# Side-chain changes in a minibinder against a Devosia nucleotidyltransferase family protein

A phenylalanine projecting from a helix marked this site on the target, a nucleotidyltransferase family protein from an unclassified Devosia. Facing it was a minibinder of 82 residues, folded into three helices. Every structure described here was computed, and every binding outcome was inferred from those models without any measurement.

Target sequence: MLADFVTRENIADREYERLRGVSRNLFTRNAANLHHLRQVLDLMAQQTIAPILLSGLALHAHKAVRLDGMALGALELLIPAAQFHAAKDLFKANAYRPVSERPAPDNASWHPPSSDCLIILRTSPLPSLTNRHFVQECIAASHMHQFQDRHVRLLSPTELLFCACVQPAIHDDIACFTAILQGHALLAIVPNAIDWVALQARIRRHGLQAHALAYFQFLTQHTPYDVPSTFMAALNATVRHHNIDEWMADRQRPTERSIGPKLRKAYRDLRFFRHSPSTLVGKIIRGMTRPLSR

Starting binder sequence: SHLQMALAIQRLQVMNAIASQLQQLASKFTDEEYEDAIDKLSDFYNRIVDMLDRKAPLKEFREILREILDLYDKVEEIVRTR

Predicted complex (target, then binder):
């Protein structure tokens, strides 16, 4: 249980009981969301759709996280592009409620008919990286998995770790620490399943070496699991001073490029990467050399 | 240091569990209230990173934990009474 480790030796009895309450609430919410997942899987099976589980849900299916230890978050499901329209029609036919009146053609959020549980259907493992080659490689590396007596697919541990290490470039502060905990959980349960050569190649292909270096430096500084020194050396040797904002812009809507989100991202980067000066300097230089084109 | 690293991860796990639930509860707030809650969560995360980097004593973690639990209880009460 989340509270047991931080417990009676280290926390006042009042705070311990409050932590037990938080853990209980966390378990209850996760269990309720899994109930809705089972209903979704039953519906999709009617159309021979085996969705790929993503994010916290995928980690739970790997038994890397417990229901009382980490929020699973939204039910994030990757649906191959060929089946995406059918999946949306199936949700509409069963009174699932769209969150937006005008959802993106490759990414749609839904609620079950009688719940505020958030279900995200998309055609890519990452909302900001929809390159066809990347998506096809991730799907090809996925495998069938039996979860709660239903058939799902899971990304390889290597692809899951790639997704975790890029989340800080996409999301808010909570996503940064969730991404670190996801990496820790993967390395704790399937350390030998990581193909570090393939991971390095994918990071390099997308120009994310500086970001990934900072992610894995933080992970190795604060967790007992070693990232291979050859992997770290390869990232450092091939690091490029790419503008991360340009990479993000290829996959973001114009409103997400407004000054507010950009300022929040810059502040987040300073806080998260403040202990990796080379990464922080790279971000500053890229900001100063940003292309004039808009 | 395996023990120190294991304790650091546990501190992050506890903080992330509370913060993620607090963020979920705050999703029902007005935009102004939500932004205020997110700012407070960002402060808690920044303090936790500083604590981890300094390898600060556990009593500093206990103080941060009490503060974020107080915020959690406040937010939960507001949501429950609306």
């Amino acid at each position: 249980m989340l509270a047991d480790f931080v417990t009676r030796e280290n926390i006042a009895d009042r705070e311990y009981e409050r932590l037990r309450g938080v853990s209980r609430n966390l378990f209850t919410r996760n269990a309720a969301n899994l109930h809705h997942l089972r209903q979704v899987l039953d519906l999709m099976a009617q159309q021979t759709i085996a969705p790929i589980l993503l994010s916290g849900l995928a980690l739970h299916a790997h038994k890397a996280v417990r229901l009382d230890g980490m929020a699973l978050g939204a039910l994030e499901l990757l649906i191959p592009a060929a089946q995406f329209h059918a999946a949306k029609d199936l949700f509409k036919a069963n009174a699932y409620r769209p969150v937006s009146e005008r959802p993106a053609p490759d990414n749609a959020s839904w609620h079950p008919p009688s719940s505020d549980c958030l279900i995200i259907l998309r055609t890519s493992p990452l909302p900001s990286l929809t390159n066809r080659h990347f998506v096809q490689e991730c799907i090809a590396a996925s495998h069938m998995h039996q979860f709660q007596d239903r058939h799902v697919r899971l990304l390889s541990p290597t692809e899951l770790l790639f997704c975790a290490c890029v989340q800080p470039a996409i999301h808010d502060d909570i996503a940064c620490f969730t991404a670190i905990l996801q990496g820790h959980a993967l390395l704790a349960i399937v350390p030998n399943a990581i193909d570090w050569v393939a991971l390095q190649a994918r990071i390099r292909r997308h120009g994310l070496q500086a970001h990934a270096l900072a992610y894995f430096q933080f992970l190795t500084q604060h967790t007992p699991y070693d990232v291979p020194s050859t992997f770290m050396a390869a990232l450092n040797a091939t690091v490029r001073h790419h503008n991360i904002d340009e990479w993000m812009a290829d996959r973001q809507r114009p409103t997400e490029r407004s000054i507010g989100p950009k300022l929040r991202k810059a502040y987040r980067d300073l806080r998260f990467f403040r202990h990796s000066p080379s990464t922080l300097v790279g971000k500053i230089i890229r900001g100063m050399t940003r292309p004039l084109s808009r | 240091s395996h023990l120190q690293m294991a304790l650091a991860i546990q501190r992050l796990q506890v903080m992330n569990a509370i913060a993620s639930q607090l963020q979920q509860l705050a999703s029902k707030f007005t935009d102004e209230e939500y932004e205020d809650a997110i700012d407070k969560l960002s402060d808690f995360y920044n303090r936790i990173v500083d604590m981890l980097d300094r390898k600060a004593p556990l009593k500093e973690f206990r103080e941060i934990l009490r503060e974020i639990l107080d915020l959690y209880d406040k937010v939960e009460e507001i949501v429950r009474t609306r």

In the starting model, that phenylalanine, Phe177, touched Leu12 on the binder's first helix and Tyr45 and Val49 on its second. The binder's third helix lay along a separate stretch of the target around Arg18, Leu19 and Val22. Each variant was made from, and compared with, the best design so far, called the template.

1. After L58V, the predicted affinity for the target was about the same. Leu58, on the binder's third helix, had no consistent contact with the target, whereas the shorter valine rested against target Glu9. Binder Arg11 also reached Glu9, while binder Val14 left target Leu2. These exchanges apparently added up to little, and the starting design remained the template.

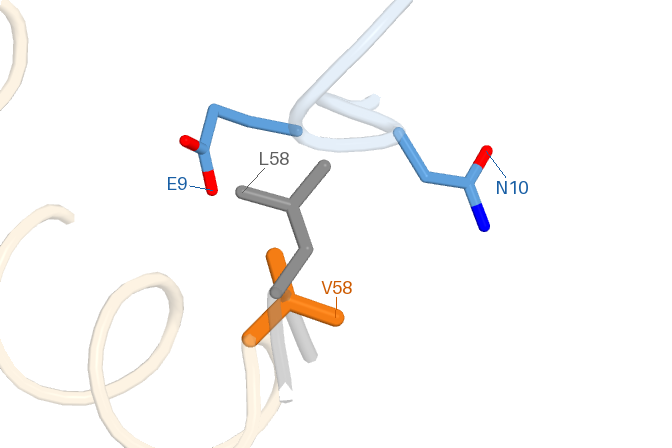
The L58V change is shown near target Glu9 and Asn10, with the old side chain in gray, the new one in orange and target residues in blue. Here and below, any dashes link polar atoms that lie close in one sampled model; the text counts only contacts that most of the models share.

2. Versus the template, the R62M variant was predicted to be about as good a binder. Arg62, on the third helix, had hydrogen-bonded to the backbone of target Glu9 and Asn10. Methionine cannot donate such bonds and instead lay against target Ile11 and Glu15, while binder Arg66 gained a salt bridge with Glu15. Either the new contacts compensated or the old bonds had been worth little. The change was not kept.

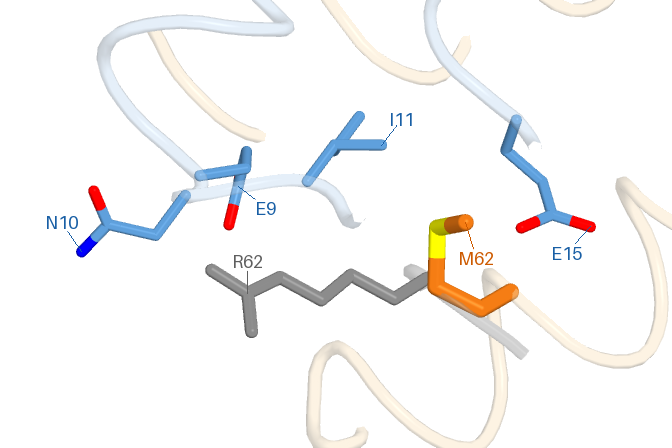
R62M is shown with target Glu9, Asn10, Ile11 and Glu15.

3. I9L was predicted to be detrimental to binding, relative to the template. Ile9, on the first helix, had touched both His184 and Thr223 of the target, but leucine kept only His184. The hydrogen bond from binder Ser42 to target Asp173 also disappeared. Leucine matches isoleucine in size but branches farther from the backbone, so shape may have mattered here more than bulk. Ile9 stayed.

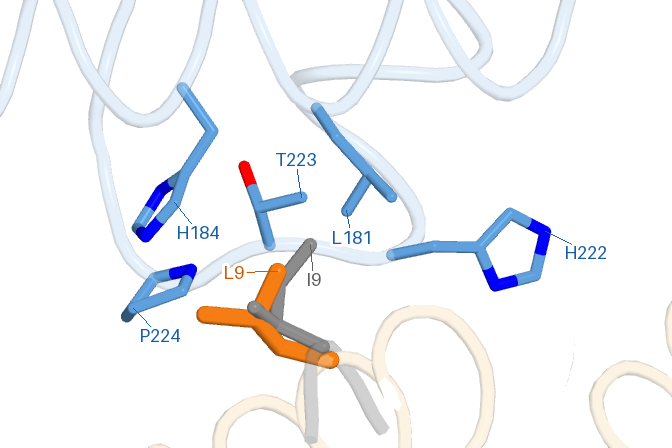
I9L is shown among target Leu181, His184, His222, Thr223 and Pro224.

4. The R66H variant's modelled affinity stayed roughly level with the template's. At this third-helix position, arginine and histidine alike only grazed target Glu15 and Arg18, so there was probably little to lose. Salt bridges appeared elsewhere, from binder Glu35 to target Arg257 and from binder Arg62 to target Glu15, without evident benefit. The template was unchanged.

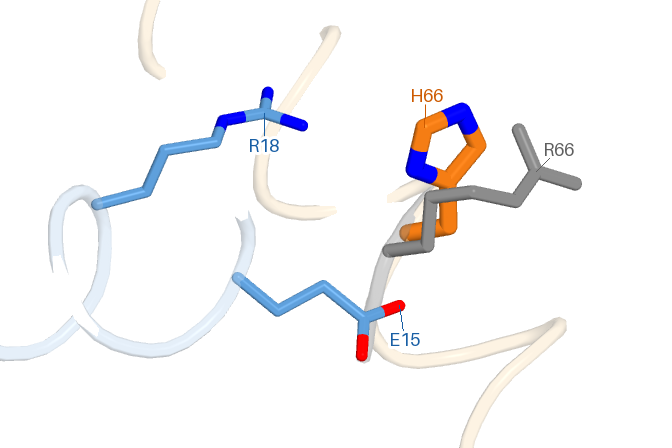
R66H is shown beside target Glu15 and Arg18.

5. After L69Y, the computed affinity was far lower. Leu69, on the third helix, had nestled against target Glu15 and Arg18, with its backbone hydrogen-bonded to Arg18. Tyrosine retained only the packing against Arg18, and the binder shifted on the target. Binder Asp70 lost its salt bridge with Arg18, and binder Tyr72 left target Val22. The rigid ring was probably too large for the space and pushed its neighbors off their partners. Leu69 was retained.

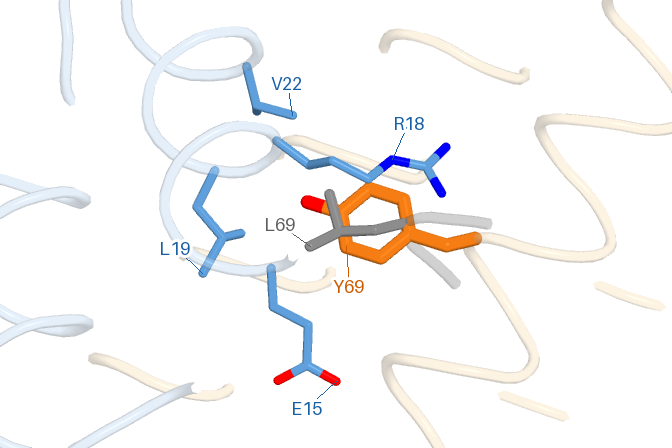
L69Y is shown with target Glu15, Arg18, Leu19 and Val22.

6. Versus the template, the R62S variant was predicted to be the stronger binder. Serine gave up the arginine's hydrogen bonds to the backbone of target Glu9 and Asn10 and merely brushed target Ile11. The contacts did not explain the gain. Possibly a long side chain on this part of the third helix cost more to hold in place than it returned, which would also fit methionine being no better than arginine. This variant became the template.

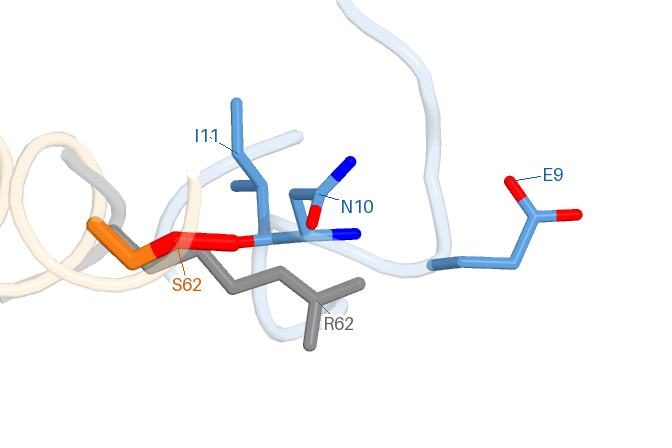
R62S is shown near target Glu9, Asn10 and Ile11.

7. L52Y was expected to be highly detrimental to binding, relative to the new template. Leu52, on the second helix, had lightly touched target Phe218 and His222, and tyrosine found no lasting contact at all. The binder moved, separating its Leu12 from target Leu181, its Val14 from target Leu19 and its Ala19 from target Ile174. A larger ring with a polar tip may have disturbed how the binder's helices sat together, so the lightness of the original contact was a poor guide to the risk. The change was dropped.

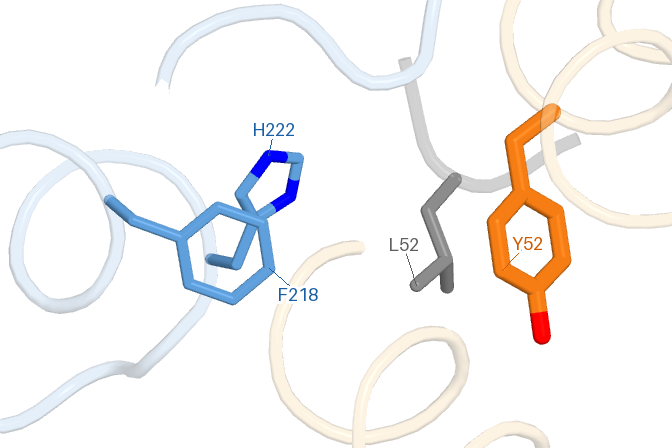
L52Y is shown with target Phe218 and His222.

8. The S42I variant's predicted affinity sank below the template's. Ser42, on the second helix, had hydrogen-bonded to target Asp173, whereas isoleucine only skimmed target Ile174. Binder Tyr45 also lost touch with Asp173, although binder Leu41 gained a contact with Ile174. A hydroxyl suits a carboxylate better than a hydrocarbon does, and losing that pairing was a plausible cause. The template kept Ser42.

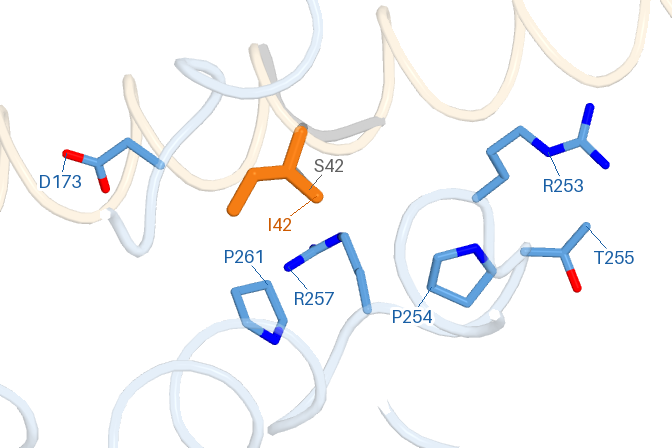
S42I is shown with target Asp173, Arg253, Pro254 and Arg257.

9. After D39Y, the modelled affinity was essentially unchanged. Asp39, on the second helix, had made glancing contact with target Arg257, and tyrosine made equally faint contact with target Arg264. Binder Gln21 lost a hydrogen bond to target Arg29 at no apparent cost. Position 39 seemed too peripheral for either charge or an aromatic ring to matter much, and the change was not carried forward.

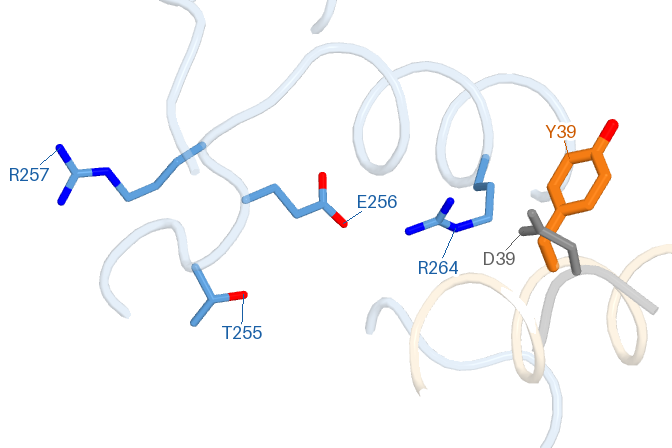
D39Y is shown near target Thr255, Glu256, Arg257 and Arg264.

10. Versus the template, the D31V variant was predicted to be the weaker binder. Asp31, early in the second helix, had formed a salt bridge with target Arg294, while the uncharged valine had no stable partner on the target. The binder settled differently, with its Gln13 and Asn16 gaining hydrogen bonds to the backbone of target Gly69 and Ala71, but its first helix losing packing against target Thr223, Leu19 and Leu26. The lost charge pair, the movement or both may have been responsible. Asp31 stayed.

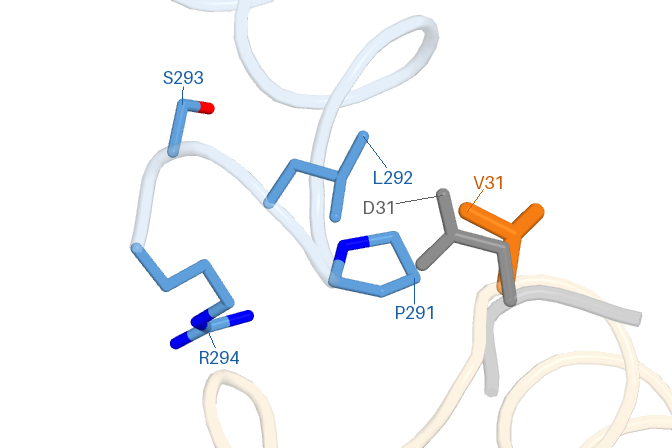
D31V is shown with target Pro291, Leu292, Ser293 and Arg294.

11. N46Y was computed to be detrimental to binding, relative to the template. Asn46, on the second helix, had made no persistent target contact, whereas tyrosine hydrogen-bonded to target Asp173 and lay against both it and target Arg257. Meanwhile, binder Tyr45 lost Asp173 and binder Ala19 lost target Ile174. The same losses had accompanied S42I, suggesting that added bulk beside this target loop displaced useful packing even when it brought contacts of its own. The variant was set aside.

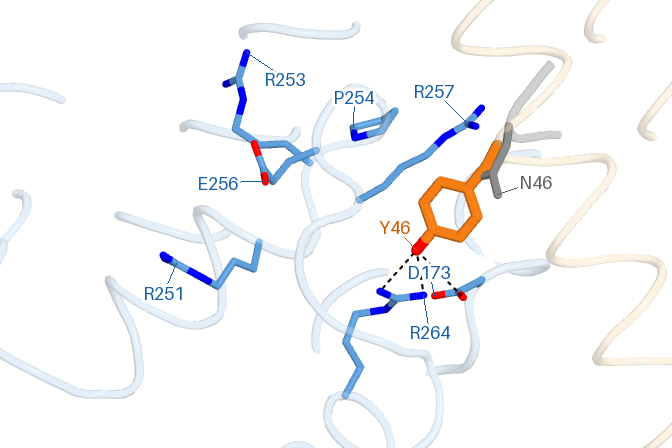
N46Y is shown with target Asp173, Arg253, Pro254 and Arg257.

12. The I38R variant's predicted affinity rose above the template's. Ile38, on the second helix, had not engaged the target in any steady way. Arginine reached a salt bridge with target Asp172 and rested against target Ile174, its charged tip and long stem suiting a loop that is both acidic and hydrophobic. The binder shifted, bringing its Gln10 to target Leu19, its Gln13 to the backbone of target Gly69 and its Met15 to target Phe177, while some first-helix contacts, including those of Ile9 with target Thr223 and Met5 with target Pro224, lapsed. D31V had produced several of the same rearrangements with the opposite outcome, so the arginine's own contacts were the likelier source of the gain. This variant, carrying I38R/R62S, became the template.

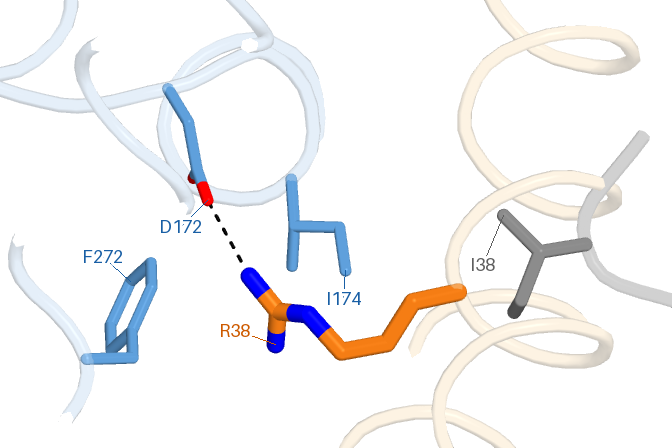
I38R is shown with target Asp172, Ile174 and Phe272.

13. After I9V, the computed affinity was about the same. In the shifted template, Ile9 on the first helix touched target Leu181 and His184, and the smaller valine kept only His184. Valine shares isoleucine's branch next to the backbone, which may explain why it was tolerated when leucine was not, although the two were tried on different templates. Ile9 was kept.

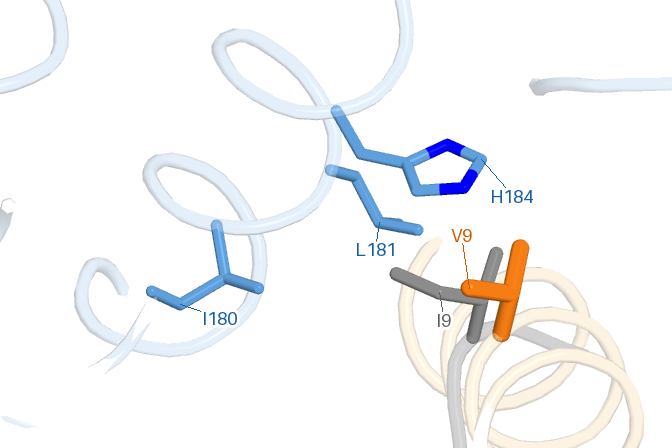
I9V is shown beside target Ile180, Leu181 and His184.

14. Versus the template, the A26G variant was expected to bind about equally well. Neither alanine nor glycine made a sustained target contact from this position late in the first helix. Glycine tends to loosen a helix, and the binder did shift, but with no evident consequence for the interface. The template retained Ala26.

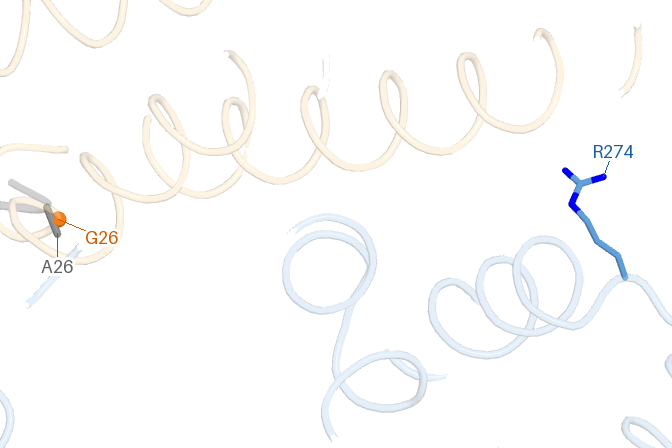
A26G is shown with target Arg274.

15. L12F was predicted to be beneficial for binding, relative to the template. Leu12, on the first helix, had lain against target Phe177 and Leu181. Phenylalanine kept both and extended to target Ile180, while binder Met5 gained contact with target Phe218 and binder Asn16 with Phe177. This hydrophobic surface apparently had room that leucine left unfilled, and a nonpolar ring was a natural neighbor for the target's own phenylalanine. The variant became the template.

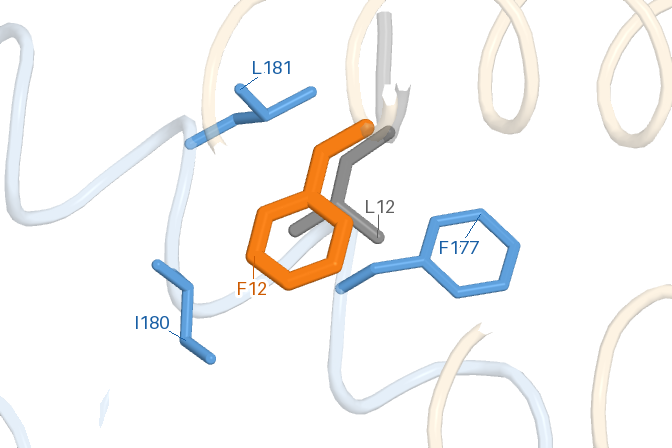
L12F is shown against target Phe177, Ile180 and Leu181.

16. The Q24N variant's modelled affinity stayed about level with the template's. Gln24, on the first helix, had hydrogen-bonded to target Asn33 and touched target Gly73, Ala74 and Leu118. The shorter asparagine bonded to the backbone of Ala74 instead and still touched Ala74 and Leu118. One amide hydrogen bond seemed to stand in for the other, and the change was not adopted.

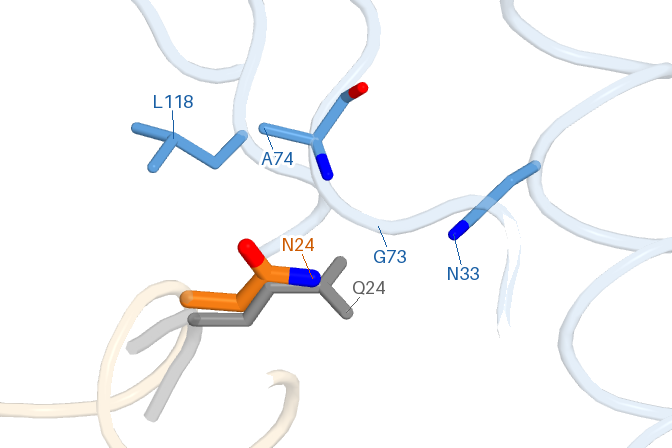
Q24N is shown with target Asn33, Gly73, Ala74 and Leu118.

17. After Y45F, the predicted affinity was much the same. Tyr45, on the second helix, had pressed against target Cys176, Phe177 and Ile180, and phenylalanine preserved all of these contacts. The ring therefore appeared to do the work, with little help from the hydroxyl. As with Q24N, binder Val49 parted from target Pro254 without an evident penalty. Tyr45 remained.

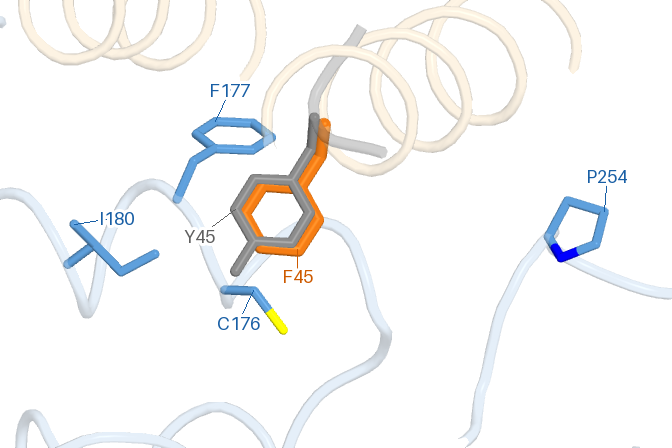
Y45F is shown with target Cys176, Phe177, Ile180 and Pro254.

The best design overall was L12F/I38R/R62S. It was predicted to bind far better than the starting design, and its interface was modelled with confidence.

Final binder sequence: SHLQMALAIQRFQVMNAIASQLQQLASKFTDEEYEDARDKLSDFYNRIVDMLDRKAPLKEFSEILREILDLYDKVEEIVRTR

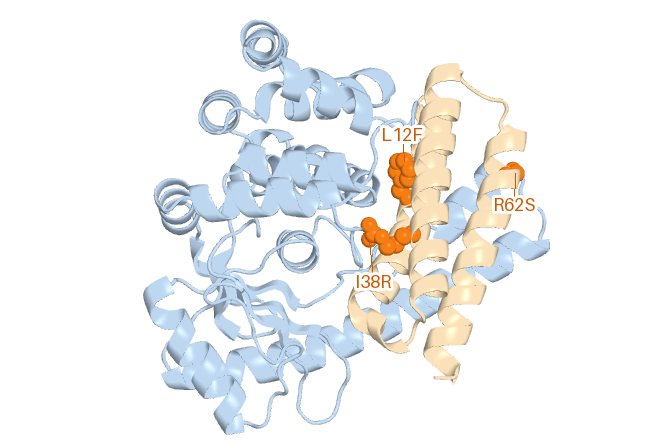
The whole final complex is shown with the target in pale blue, the binder in pale orange and the L12F/I38R/R62S side chains as orange spheres.

Against this target, the predictions favored a binder that surrounded Phe177 and its neighbors Ile180 and Leu181 with hydrophobic side chains. On the binder, that meant phenylalanine at position 12, tyrosine or phenylalanine at 45, and isoleucine or valine at 9, supported by Met15, Ala19 and Leu41. Beside the target's acidic Asp172 and Asp173, they favored arginine at binder position 38 and, on the template where these were tested, small polar residues at 42 and 46. A second patch relied on binder Leu69 against target Arg18, with binder Asp70 and Asp73 pairing with that arginine and binder Tyr72 covering target Val22. At binder position 62, a small serine was preferred to longer side chains.

The predictions disfavored tyrosine at binder positions 52 and 69 most strongly, and also leucine at 9, isoleucine at 42, tyrosine at 46 and valine in place of Asp31. Extra bulk or extra contacts alone were not enough. Larger side chains were favored where they appeared to have room and matched the surface they faced, with a ring on the hydrophobic patch and a positive charge at the acidic loop.